User: An isoleucine on a loop, flanked by a threonine and a serine, marks this site on a thiamine-binding protein domain-containing protein from Clostridia.

The target sequence: MCSVEKITSCQISFTPIGSVEYLSEIRQVLDIIKDSGLEYDVGTISTVVIGGKDRVFKLISDIYEAMDDICNFTIDVKISNLCGCGK

The starting minibinder, 66 residues long: SKLSPAEIESSFQEFGEHAQTLLNIMEIQERRSSSEEEKEQIRKDTYQAIEQALELLIFIIREKNN

Predicted complex (target, then binder):
Amino acid sequence: MCSVEKITSCQISFTPIGSVEYLSEIRQVLDIIKDSGLEYDVGTISTVVIGGKDRVFKLISDIYEAMDDICNFTIDVKISNLCGCGK
Amino acid sequence: SKLSPAEIESSFQEFGEHAQTLLNIMEIQERRSSSEEEKEQIRKDTYQAIEQALELLIFIIREKNN
């Protein structure tokens, strides 16, 4: 069931760069996603997140800000309004 | 639950796209670099990140299909 806020899907891949303890950084990001309260599905390369548009964009920003002081990284995102809800 | 052969293939295709993105970022970093020593470090870091991503992918596949 769609809410008043537009529903957004996002595929997120967080990649630490030049890090020895890269699993720790990935785990921290997965914890941020988990703690967001958004629907998510952890895949092999990426995690898919579904939720309100503003919450999804805030999650991406939260990941960046949390990890910016911890490691170098890339964040790959593919963002869509294709949620299975009618317009 | 276990990954099907098709899901495993899709995971490696996704990894290939991911690795290509990291290589594209590396090329940009190299163009902006002022020294060969810095370029060498950029390449080392990028190849390490690709190797780490592959190791993680393989680990996840094994965990799901064990």
């Amino acid at each position: 069931m769609c809410s008043v806020e537009k529903i957004t899907s996002c595929q997120i891949s967080f990649t630490p760069i030049g890090s020895v303890e890269y699993l720790s950084e990935i785990r921290q990001v997965l914890d941020i996603i988990k703690d967001s309260g958004l629907e998510y599905d952890v895949g092999t390369i990426s995690t898919v997140v579904i939720g309100g548009k503003d919450r999804v964009f805030k999650l991406i920003s939260d990941i960046y800000e949390a990890m910016d002081d911890i490691c170098n990284f890339t964040i790959d995102v593919k963002i869509s309004n294709l949620c299975g809800c009618g317009k | 639950s276990k990954l099907s052969p098709a899901e495993i293939e899709s995971s490696f295709q996704e990894f290939g796209e991911h690795a290509q993105t990291l290589l594209n970022i590396m090329e940009i970093q190299e163009r902006r670099s002022s020294s060969e020593e810095e370029k060498e470090q950029i390449r080392k870091d990028t190849y390490q990140a690709i190797e780490q991503a592959l190791e993680l992918l393989i680990f996840i596949i094994r965990e799901k299909n064990n």

How do they meet?

Expert: Both binder helices touch that isoleucine, the target's I45, and its neighbour T44. The first also crosses the target's strands, while the second reaches its G18 loop and Y22. All structures and binding outcomes here are computed, not measured.

User: Binder F15, in the first helix, rests against target I45. What's the binding outcome of F15->V?

Expert: A predicted reduction. The variant has no reliable modelled placement, perhaps because valine is too short to cover I45 as the ring does.

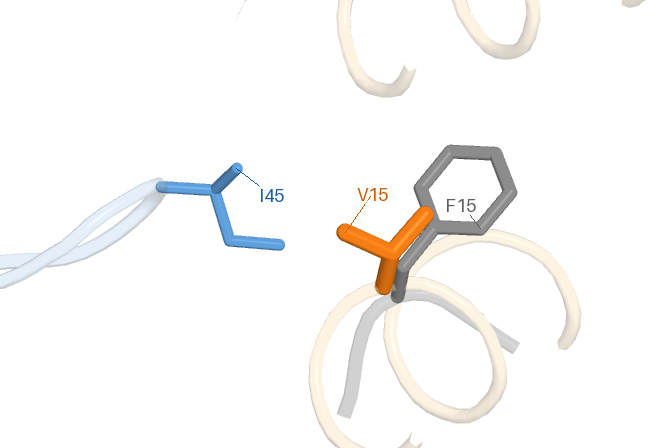
F15->V beside target I45, with the old side chain gray, the new one orange and the target's residues blue. Each close-up shows one of several predicted models, with close polar atoms joined by dashes; only those that persist from model to model count as bonds in the text.

User: Binder R62, in the second helix, has no lasting target contact. With R62->E, does the binder become less sticky?

Expert: No, it is predicted to be about equally sticky. Glutamate finds no partner either, which probably explains why reversing the charge matters little. R62 stays.

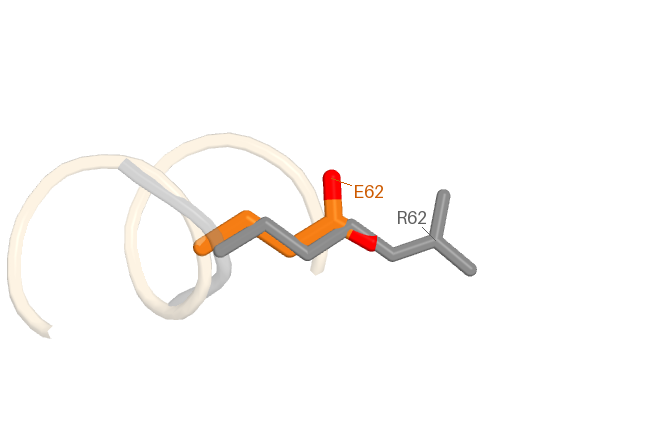
R62->E, with no target residue near enough to draw.

User: In the first helix, H18 hydrogen-bonds to target T15 and D76, and L22 touches target T15 and T74. Rate H18->Q with L22->M.

Expert: Beneficial, the predictions suggest, and this becomes the parent sequence. Q18 hydrogen-bonds to target S13 and lies against I45 and D76, while M22 keeps the T15 contact. Binder L3 and K64 now meet target T44, and binder L56 meets target L23, though binder E55 loses its bond to target Y22. The flexible replacements may let the helices settle better, but neither swap can take sole credit.

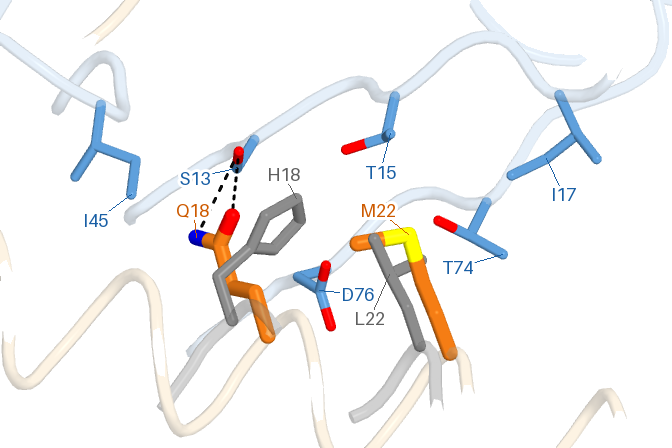
H18->Q and L22->M among target S13, T15, I17, I45, T74 and D76.

User: Binder A49, in the second helix, sits against target I17. What does A49->S do to binding?

Expert: A reduction is expected. Serine keeps that contact and hydrogen-bonds to the target backbone at P16 and G18. Those bonds may not repay the cost of taking a hydroxyl out of water.

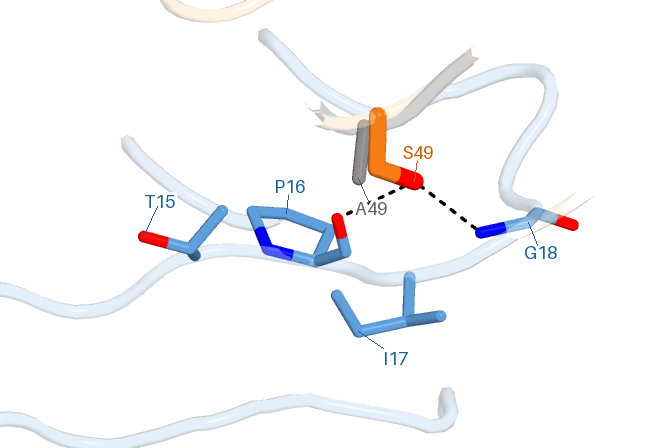
A49->S beside target T15, P16, I17 and G18.

User: Binder I25, in the first helix, only grazes target T74. Is the I25->N variant less sticky?

Expert: Yes, far less in the predictions, with no dependable bound arrangement. So light a contact hardly explains this, though asparagine may destabilize the helix.

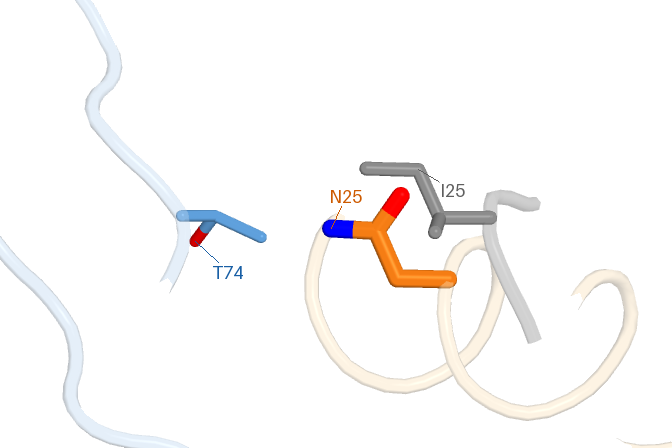
I25->N near target T74.

User: Binder E14, in the first helix, hydrogen-bonds to target Q11 and touches I45. Rate E14->I.

Expert: Most likely neutral, as modelled. Isoleucine loses the bond but still touches I45, so nonpolar contact may compensate. The parent sequence keeps E14.

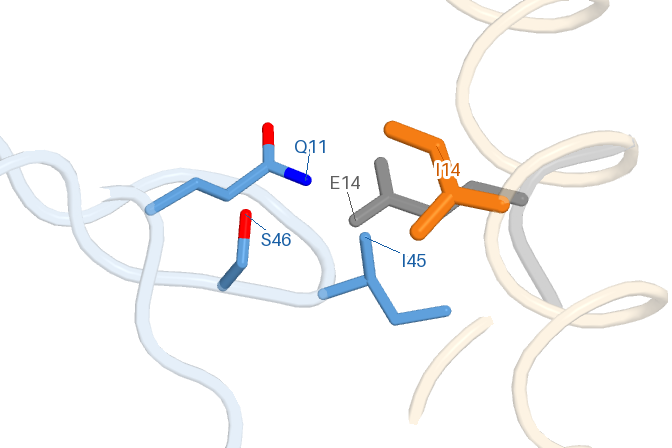
E14->I with target Q11, I45 and S46.

User: In the first helix, S11 hydrogen-bonds to target T44 and M22 touches target T15. What's the outcome of S11->A with M22->L?

Expert: A computed reduction in binding. A11 touches T44 without the bond, and L22 meets target T15, I17 and T74. Binder L3 and K64 leave T44, and binder Q18 leaves target D76. Losing the hydroxyl may loosen the hold on that loop, but the swaps' effects cannot be separated.

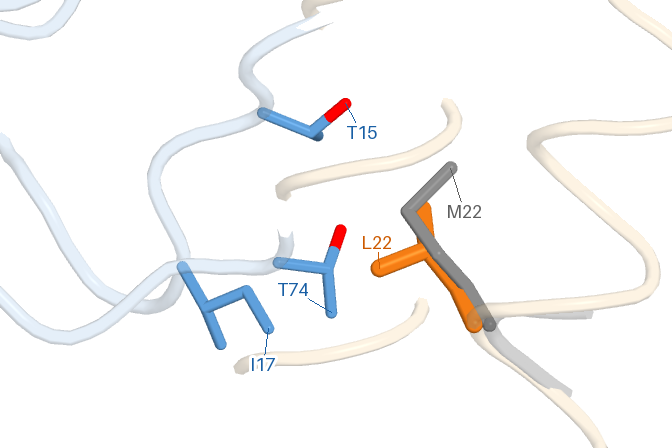
M22->L with target T15, I17 and T74.

User: In the second helix, E38 has no regular target partner, and A49 touches target I17. Does E38->D with A49->S make the binder less sticky?

Expert: Yes, by prediction. D38 stays unengaged, and S49 again touches I17 and bonds to the target's P16 and G18 backbone. Since the serine swap loses ground alone, it is the likelier cause.

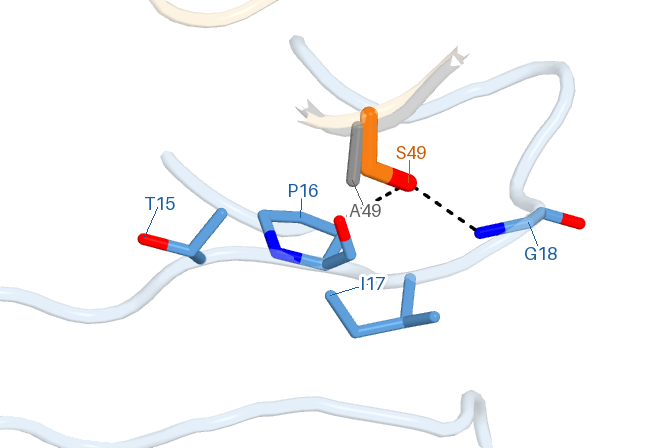
A49->S with target T15, P16, I17 and G18.

User: Binder Q18 bonds to target S13 and lies against I45 and D76. Rate Q18->W.

Expert: Very harmful, according to the predictions, which yield no convincing complex. Tryptophan's rigid rings probably crowd a space that suits a slender polar side chain.

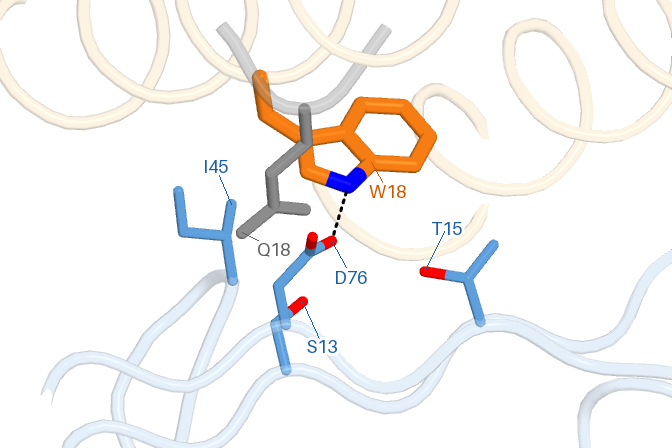
Q18->W among target S13, T15, I45 and D76.

User: Binder N24, in the first helix, makes no consistent target contact. How does N24->D affect binding?

Expert: No meaningful shift is predicted. Aspartate is also unengaged, so its charge probably goes unfelt by the target. N24 stays.

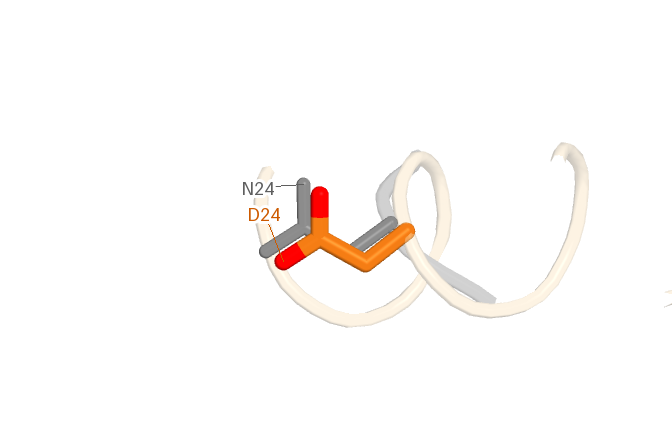
N24->D, with no target residue close enough to show.

User: Binder Q52, in the second helix, leans on target Y22. With Q52->R, is the binder less sticky?

Expert: No, it is predicted to be stickier, and the swap joins the parent sequence. Arginine keeps the Y22 contact and hydrogen-bonds to the backbone of target S19. Its length plausibly lets it lie along the ring while donating that bond.

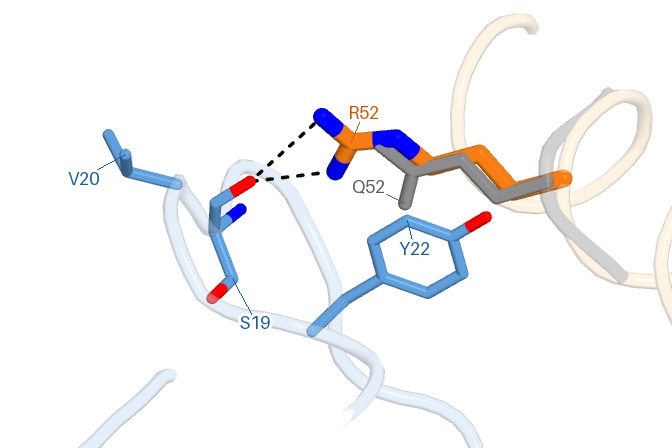
Q52->R beside target S19, V20 and Y22.

User: Binder D45, in the second helix, touches target G18. What's the binding outcome of D45->N?

Expert: A large predicted reduction. Asparagine still touches G18, so the contacts don't explain it. With the shape so similar, the negative charge may be what matters.

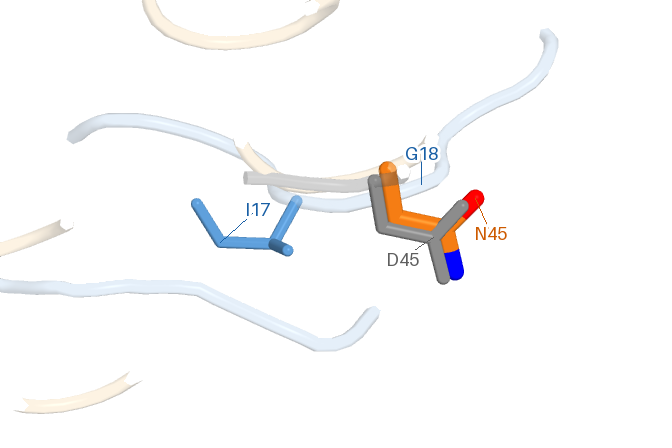
D45->N near target I17 and G18.

User: Binder I60, in the second helix, presses against target T44. Rate I60->H.

Expert: Probably harmful, as computed. Histidine still meets T44, and binder M22 gains contact with target I17. A flat, polar ring may suit threonine's methyl group less well than isoleucine does.

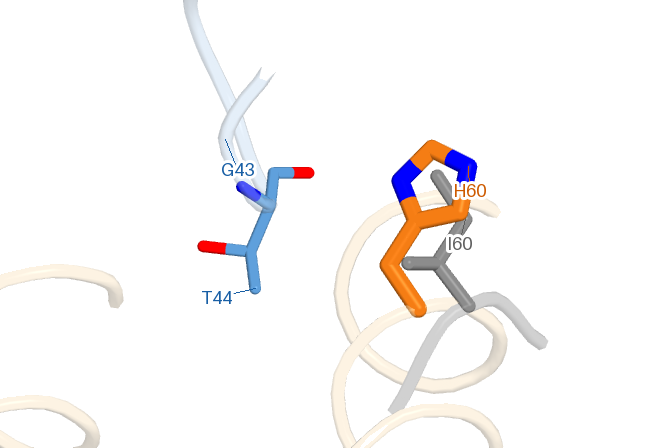
I60->H beside target G43 and T44.

User: Binder A49 rests on target I17. Is the A49->Q variant less sticky?

Expert: Yes, predicted binding falls sharply, and the binder's placement becomes uncertain. Together with the serine result, this suggests a tight spot that prefers a small nonpolar group.

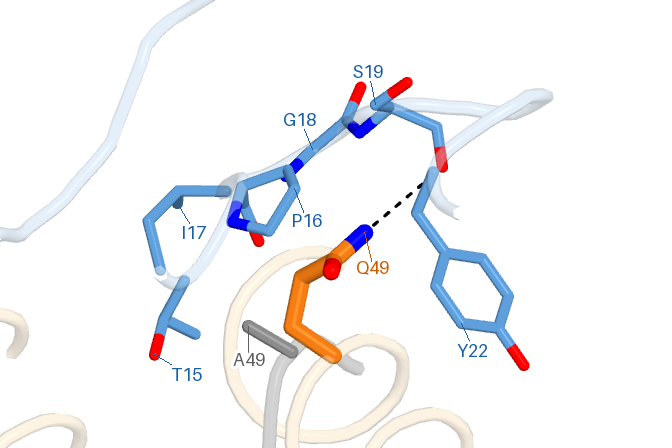
A49->Q among target T15, P16, I17, G18, S19 and Y22.

User: Binder Q18 engages target S13, I45 and D76, while binder A49 meets target I17. Rate Q18->I with A49->E.

Expert: Very harmful, the modelling suggests, with no trustworthy bound position. Isoleucine's side chain cannot hydrogen-bond to S13, and glutamate brings bulk and charge to I17. Either or both could be responsible.

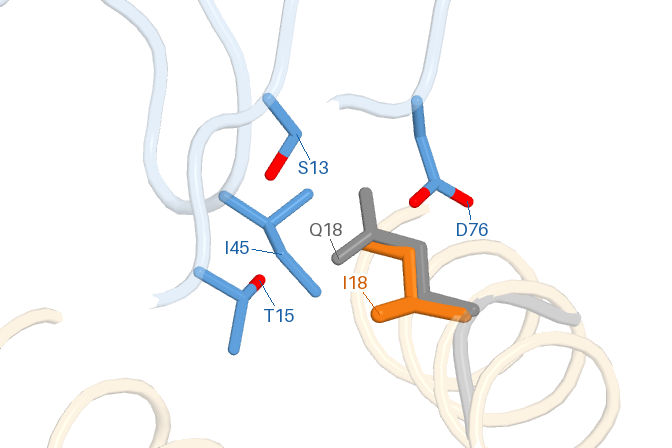
Q18->I, laid onto the parent sequence's pose, with target S13, T15, I45 and D76.

User: Binder D45 touches target G18, and binder R52 engages target S19 and Y22. What's the outcome of D45->A with R52->K?

Expert: A large reduction in expected binding, without a reliable modelled complex. Losing the negative charge would fit the D45->N result, though lysine may also substitute poorly for arginine's broad hydrogen-bonding tip.

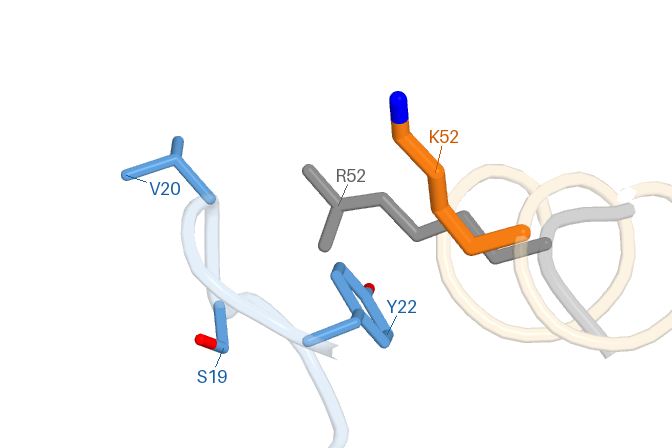
R52->K beside target S19, V20 and Y22.

User: Binder A53, in the second helix, has no persistent target contact. With A53->K, does the binder become less sticky?

Expert: No, stickier by prediction, and this becomes the parent sequence. Lysine hydrogen-bonds to target S13 and T15 and lies against T15 and I45. Binder E17 also gains a salt bridge with target K78, and binder M22 reaches target I17. Lysine probably spans a gap that alanine leaves open, bringing its amine to the strand's hydroxyls.

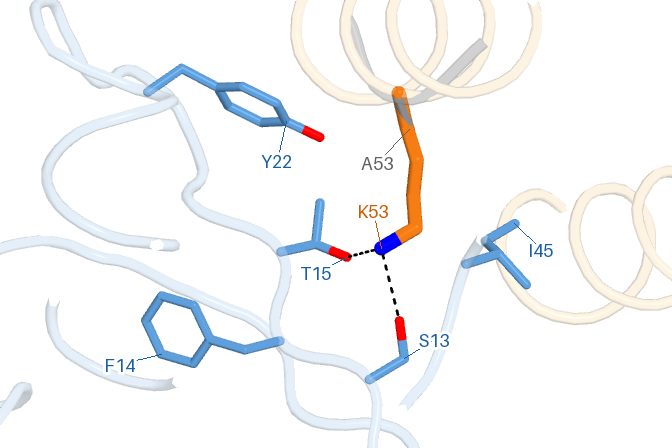
A53->K among target S13, F14, T15, Y22 and I45.

User: Which design comes out best overall?

Expert: The one carrying H18->Q, L22->M, Q52->R and A53->K. It is predicted to bind far better than the start, with a confidently modelled interface.

Its sequence: SKLSPAEIESSFQEFGEQAQTMLNIMEIQERRSSSEEEKEQIRKDTYQAIERKLELLIFIIREKNN

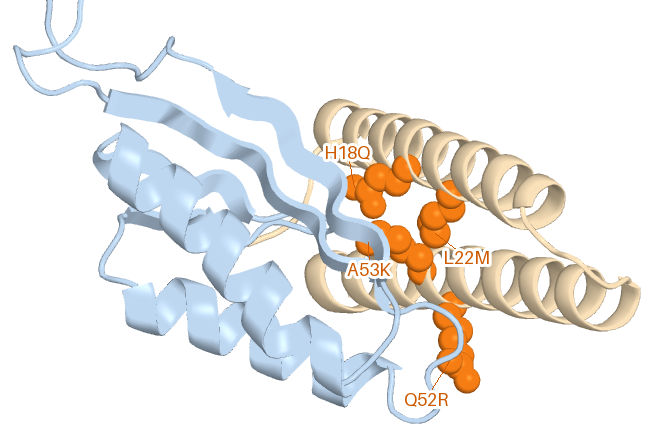
The whole final complex, target pale blue and binder pale orange, with side chains that differ from the start as orange spheres.

User: What does this target want from a binder?

Expert: The predictions favor nonpolar cover over the target's T44 and I45, supplied by binder F15, L57 and I60, with binder S11 offering a hydrogen bond. At the target's S13 and T15, they favor long, flexible hydrogen-bonding side chains: binder K53, and binder Q18 as introduced together with M22. Along the target's stretch from I17 to Y22, they favor a binder with a small alanine at 49, a negative aspartate at 45 and an arginine at 52 that reaches the backbone.

On the binder, they disfavor shrinking F15, putting tryptophan at 18, adding size or polarity at 49, neutralizing D45, or making I25 or I60 polar. Binder positions 14, 24 and 62 tolerate the swaps tried. An added hydrogen bond is no guarantee: it accompanies better predicted binding at 52 and 53, but weaker predicted binding at 49.